A binder for this site on dihydrofolate reductase from Propionibacterium freudenreichii faces a mixed chemical problem: helices and loops place nonpolar side chains close to charged ones, so covering one kind means accommodating the other. Every structure and outcome here is computed by comparing predicted interfaces, and none is measured.

Target sequence: MSRTTEEQMMTDASASHDNAPKRVLRDEDAPGVVAIAVVATNGVIGDGHDQPFKFPEDWARFKRVTLGHPLIMGRRTHDAMGLLTGRTNIVVSRTPQAVTWPDQAPEGSHGIAVSSIEEALAVASGLDQRIYVIGGGQIYKAAWDWLTDLDITAVHEPADGSVTFPEISAQDWSQTSSEPHGEFDFVHYARISAPRPLPPATGDAVADH

Starting binder, 77 residues and the initial lead: MKEYEKEFKKDAKNMADKTLKGLPPKEKVKVLMKNKADVFGPGITDDEALEWLKKVFPDDEELLKLVEEYIEEEKKQ

Predicted complex (target, then binder):
Amino acid sequence: MSRTTEEQMMTDASASHDNAPKRVLRDEDAPGVVAIAVVATNGVIGDGHDQPFKFPEDWARFKRVTLGHPLIMGRRTHDAMGLLTGRTNIVVSRTPQAVTWPDQAPEGSHGIAVSSIEEALAVASGLDQRIYVIGGGQIYKAAWDWLTDLDITAVHEPADGSVTFPEISAQDWSQTSSEPHGEFDFVHYARISAPRPLPPATGDAVADH
Amino acid sequence: MKEYEKEFKKDAKNMADKTLKGLPPKEKVKVLMKNKADVFGPGITDDEALEWLKKVFPDDEELLKLVEEYIEEEKKQ
């Protein structure tokens, strides 16, 4: 664990004034199963093939908040993004042996292919207390009952497409923050009721890449 | 330059100097552009990536030339 908020404030009094801490950043080490997504006003999300919105600020934030944490994704998302560096990429596929990986990978970047969301969660929980679910639509739906948090880039425009993010019902989700950024907001939701318990951890159950 | 652009510039330079150490500049560009989604985000086009690089590295003439050459060669395929 690199730092706590109190430790950062106490140890960085002189250094942190050069890089003022951004209070809107969530505690990246806090336990949770977090769905992170870019969602249009009509609920449309990217489907791994066609990405309706391209915001460099959002992508930079995505890298920053997810760095060092396991990522759960579907095969189409993996095909669109490749191996995301500095993180363990857990790819759910009906044919995990067919998932491909790059010839070279930076240190700390890993790929693991699994056959179900339950297996992905078991692997991820063996690696870290904080797990990101990054899409696509079928993966968000499959993971839904395990999610503790939603980290939504809420875009102020509709998009064309048939793949949508699941409904964020106010009966199940409480909005805890909203940070405006012009064309979009970063909106966080916390699950109101207890999520489904994680499967038992299996950090070495699947052949590594 | 905005804060996230400064972060991108720093990360890109670190990748070129450490992760891709030992590769010729043309090969570094090929790796960057073949993996552009990790660097620039999903769905980014070659032309959009070039525009971003022009914004962040405006004075790196060799980088920009090699990226333009890469893009031109990809259009022929």

After Y4F, how well is the binder predicted to bind?

Result: Probably about as well as before, so the current lead stays. In the binder's first helix, either ring rests against target P56 and E57, suggesting that the tyrosine hydroxyl adds little. Binder F8 also gains contact with target P56 and A60, without evident benefit.

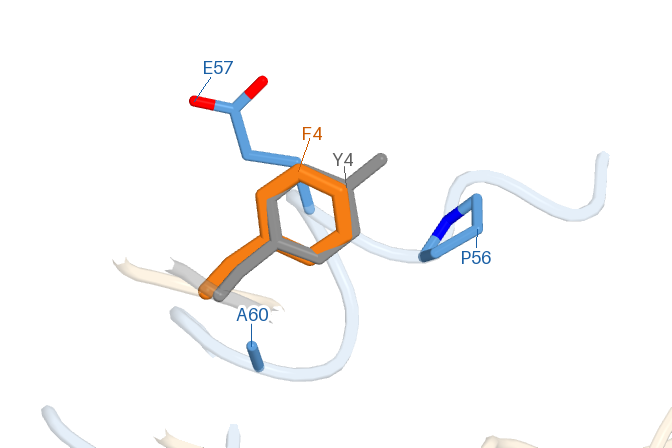
Y4F beside target P56, E57 and A60, with the old side chain gray, the new one orange and target residues blue. These views use one predicted model apiece and draw its polar contacts as dashes; the text goes by what most predictions agree on, which may be fewer bonds.

How does the A37V+E48G variant fare against the current lead?

Result: It is predicted to fare worse and is dropped. Binder A37, in the second helix, lay against target M81, while E48, in the third, formed a salt bridge with target K54. The variant has no reliable placement. Valine may crowd the methionine, and glycine removes the charge and favors helices less, but this round cannot separate the effects.

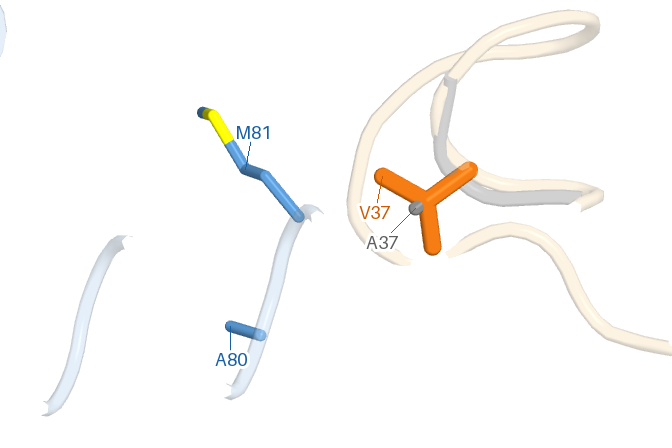
A37V near target A80 and M81.

If we introduce K10E+I71V, should we expect the binder to improve?

Result: Yes, improvement is expected, and this becomes the current lead. Neither position, in the first and fourth helices respectively, touches the target consistently before or after. The binder shifts: its F8 meets target P56 and A60, its T19 reaches E107, and its P42 leaves Q51. The benefit may be indirect, and neither change can be credited alone.

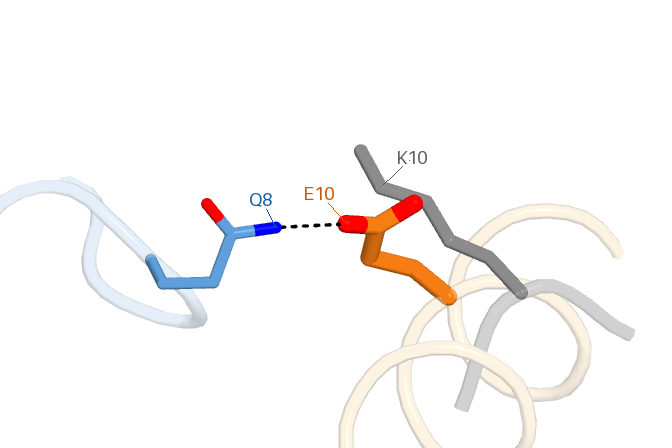
K10E with target Q8.

If E7L+F8L is made, would predicted binding suffer?

Result: Yes, severely, and the pair is discarded. In the first helix, binder E7 touched target A60 and paired with R64; leucine keeps the former contact but cannot form the salt bridge. Binder F8 covered target P56, W59 and A60, whereas L8 only grazes P56 and A60. Either loss could contribute.

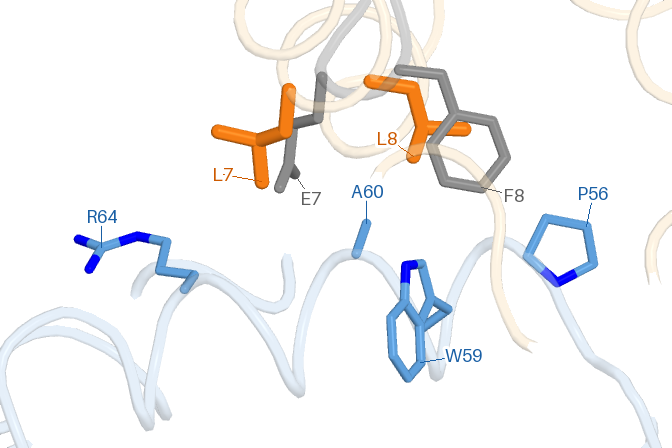
E7L+F8L with target P56, W59, A60 and R64.

Would the D11P variant be expected to lose grip on the target?

Result: Yes, its modelled grip loosens, so the current lead stands. Binder D11 formed a salt bridge with target K63, while proline makes no lasting contact. Proline also lacks the backbone NH needed within a helix, which may explain why the binder shifts. Despite some new contacts, its Y4 leaves target P56 and its T19 leaves P106 and E107.

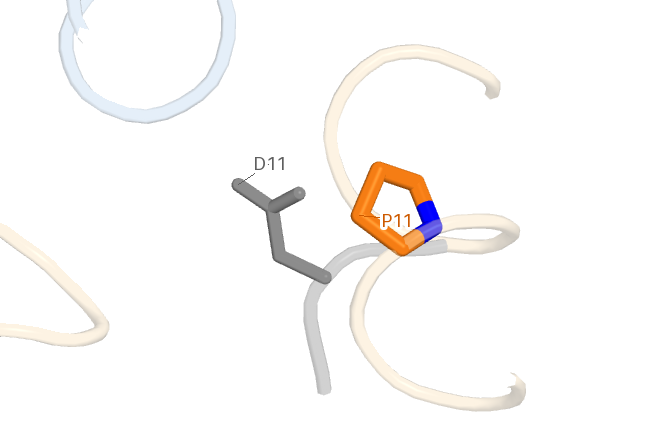
D11P, with the old binder overlaid on the new pose.

Is the A37Q+P42A variant predicted to be a poorer binder than the current lead?

Result: Yes, a much poorer one, and it is set aside. Binder A37 brushed target W59 and M81, and P42, in the following loop, nestled against both. No dependable pose emerges for the variant. Glutamine may be too large, or alanine may sacrifice proline's nonpolar ring and loop rigidity. Both variants that enlarge A37 decline, but each carries a second change.

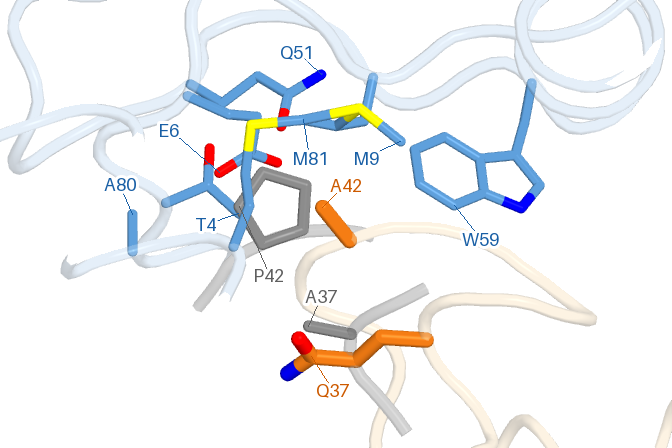
A37Q+P42A with target residues including Q51, W59, A80 and M81.

After V56L, how well is the binder predicted to bind?

Result: Probably better than before, and the change is carried forward. Binder position 56, in the third helix, has no persistent target contact with either side chain, though binder P42 regains target Q51. Leucine suits helices better than valine and might steady the fold, but the contacts alone do not establish a cause.

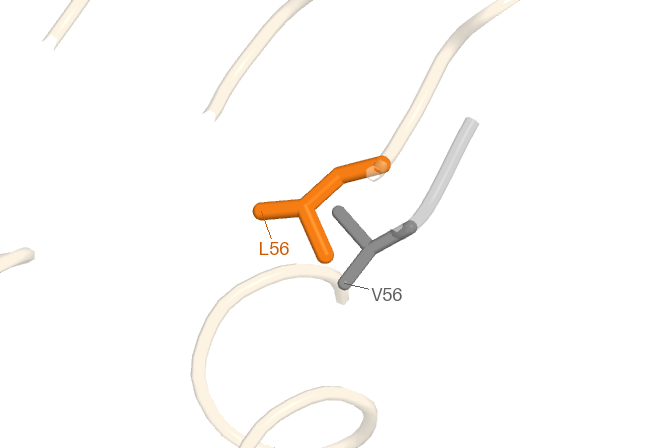
V56L in the binder, with no target residue close enough to show.

How does the Y4R variant compare with the current lead?

Result: It is predicted to fare far worse and is not kept. The binder's tyrosine ring lay on target P56 and E57, and with arginine no trustworthy pose is found. Although arginine could in principle pair with E57, a flexible, charged chain seems a poor substitute for a flat ring against proline.

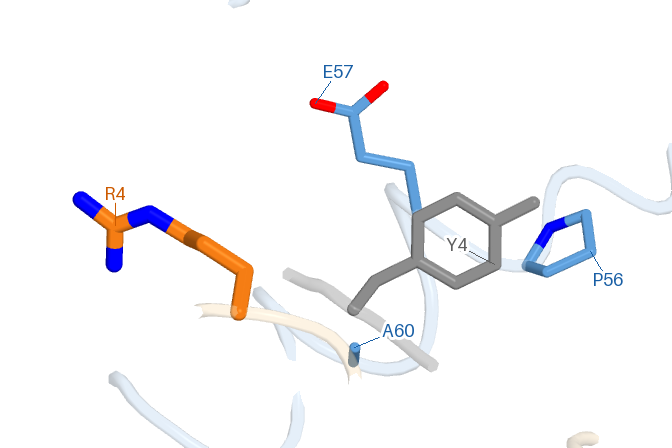
Y4R, overlaid on the earlier pose, with target P56, E57 and A60.

If we introduce Y4L, should we expect the binder to improve?

Result: No, expect a steep decline; tyrosine stays. Leucine still touches target P56 and E57, while binder A37 loses a backbone hydrogen bond to target W59. Since phenylalanine is tolerated here and neither leucine nor arginine is, aromatic shape appears to matter more than simply being nonpolar.

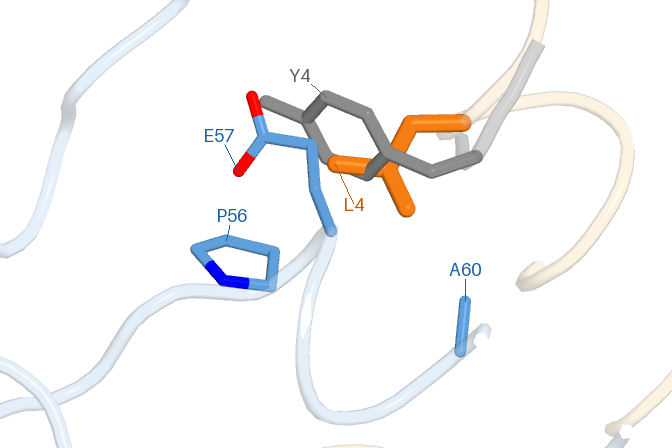
Y4L with target P56, E57 and A60, the old binder overlaid on the new pose.

If L20A is made, would predicted binding suffer?

Result: No, it would actually improve, making this the current lead. Neither side chain at this first-helix position holds a target contact. Nearby, binder K18 now lies against target E107, and T19 trades packing on E107 for a hydrogen bond to its backbone. Binder V39 gains a backbone hydrogen bond to target K63, while A37 loses its bond to W59 and D11 its packing on K63. The smaller side chain may let the helix settle closer to the target's loop.

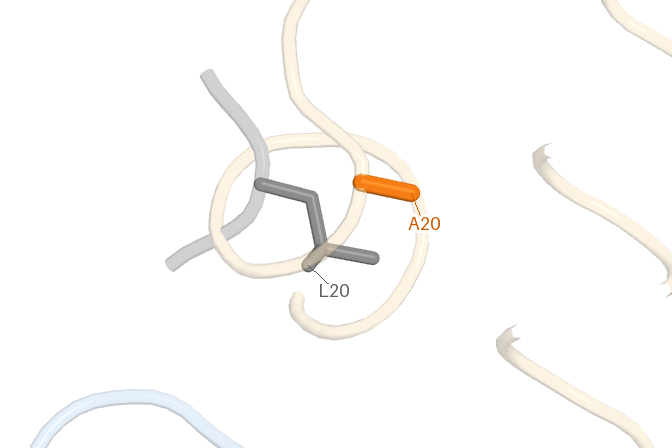
L20A in the binder, with no target residue close enough to show.

Would Y4F, made in the current lead, be expected to loosen its grip?

Result: No, the modelled grip stays about the same, and Y4 is retained. Phenylalanine keeps the contacts with target P56 and E57 and adds A60. Again, the ring seems to matter and the hydroxyl to be dispensable.

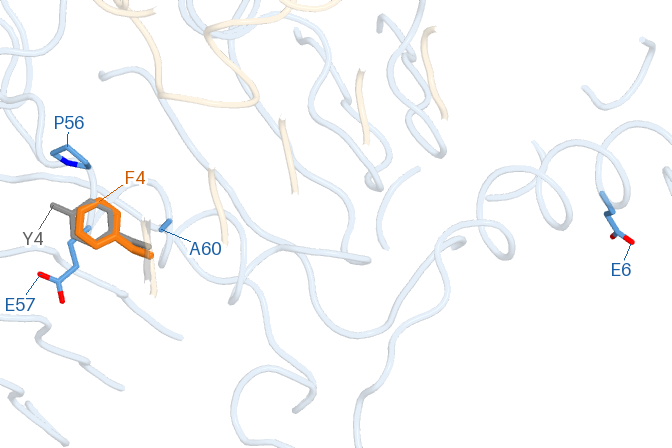
Y4F with target E6, P56, E57 and A60.

Is the F8Q variant predicted to be a poorer binder than the current lead?

Result: Yes, far poorer, so it is dropped. Binder F8 spanned target P56, W59 and A60, and the glutamine variant cannot be placed with confidence. A polar amide is probably ill suited to covering this nonpolar patch. Unlike the earlier paired change, this round tests position 8 alone.

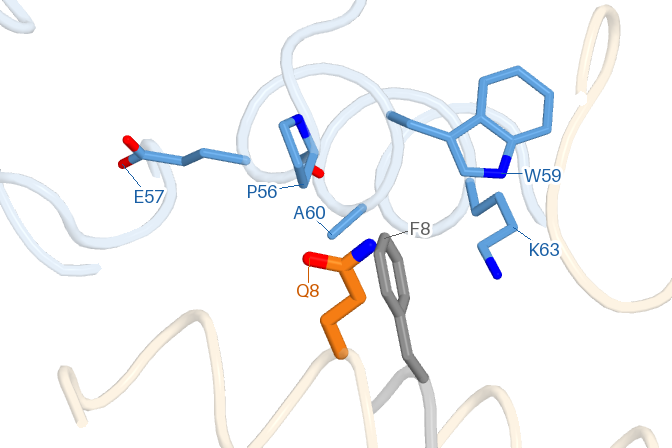
F8Q, overlaid on the earlier pose, with target P56, E57, W59, A60 and K63.

After G41L, how well is the binder predicted to bind?

Result: Probably much less well than before, and glycine stays. In the binder's loop, G41 only skimmed target W59, whereas leucine presses on both K54 and W59. Binder A37 regains its bond to W59, but K18 and T19 lose their links to target E107, and V31 leaves Q104. The loop may need glycine's small size or backbone freedom, so that added local contact costs contact elsewhere.

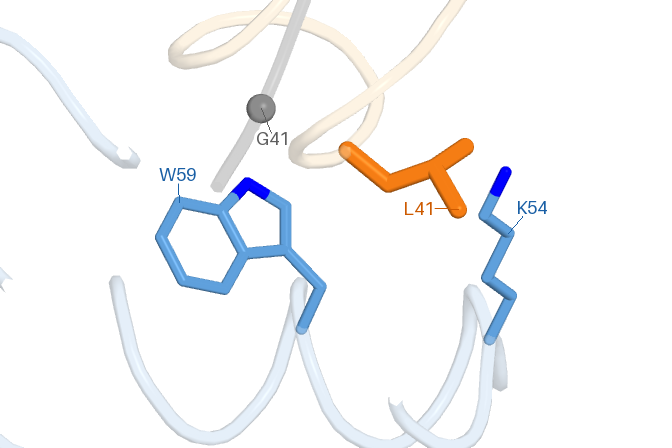
G41L with target K54 and W59.

How does the G43P variant fare against the current lead?

Result: It is predicted to fare about equally and is not adopted. Proline preserves this loop position's backbone hydrogen bond to target K54 and adds packing against that lysine, while binder V39 loses a backbone bond to target W59. An interaction made by the backbone plausibly leaves some freedom in the side chain.

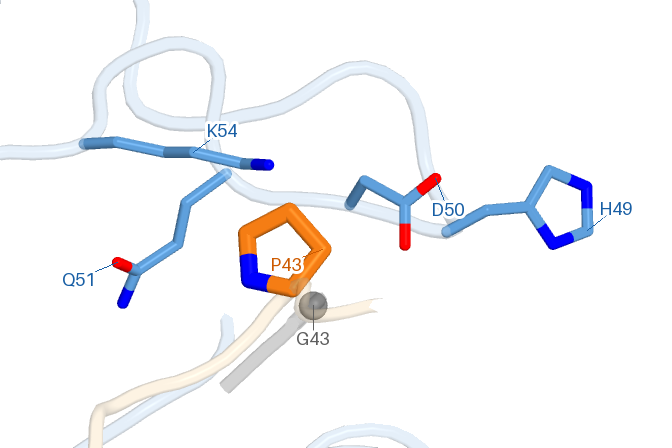
G43P with target H49, D50, Q51 and K54.

If we introduce F8I, should we expect the binder to improve?

Result: No, expect a large decline; the current lead is unchanged. Isoleucine touches target P56 and A60 but misses W59, which the binder's phenylalanine reached. The pose moves, and binder K18, T19 and V31 lose contacts with target E107 and Q104. Together with the leucine and glutamine variants, this suggests that the patch needs a broad aromatic ring.

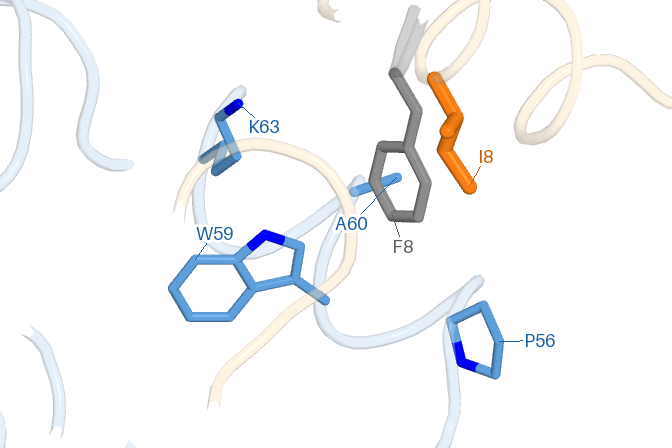
F8I with target P56, W59, A60 and K63.

The best design overall carries K10E+L20A+V56L+I71V and is predicted to bind far better than the start, with a confidently modelled interface. None of these four positions contacts the target consistently, so their benefit is presumably indirect.

Final sequence: MKEYEKEFKEDAKNMADKTAKGLPPKEKVKVLMKNKADVFGPGITDDEALEWLKKLFPDDEELLKLVEEYVEEEKKQ

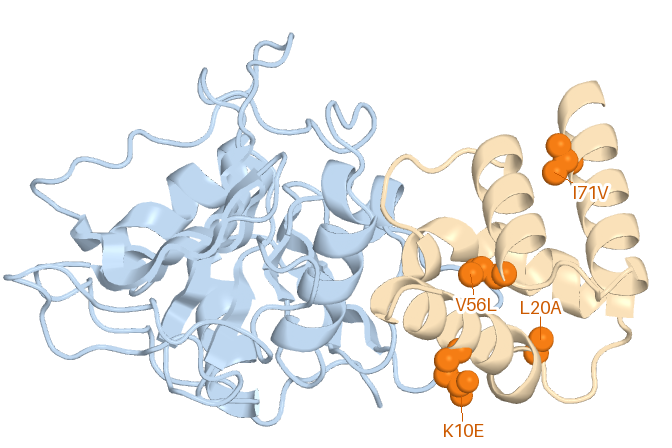
The final complex, with the target pale blue, the binder pale orange and side chains that differ from the start as orange spheres.

The predictions favor aromatic rings on the target's helical patch: tyrosine or phenylalanine at binder position 4 against P56 and E57, and phenylalanine at 8 across P56, W59 and A60. Around these, they favor keeping the binder's acidic E7, D11 and E48 opposite target R64, K63 and K54, though none of those charges is tested free of other effects.

The favored design also keeps binder A37 small beside target M81, glycine at 41, and P42 against target Q51, W59, A80 and M81; the evidence for 37 and 42 comes only from paired changes. Binder D38 hydrogen-bonds to target T85, the backbones of D38 and V39 engage target W59 and K63, and either glycine or proline at 43 serves for K54. Binder M15, K18, T19, V31 and N35 hold the target's loop from Q104 to E107. The predictions argue against nonaromatic replacements at binder positions 4 and 8, proline at 11, and bulk at 41.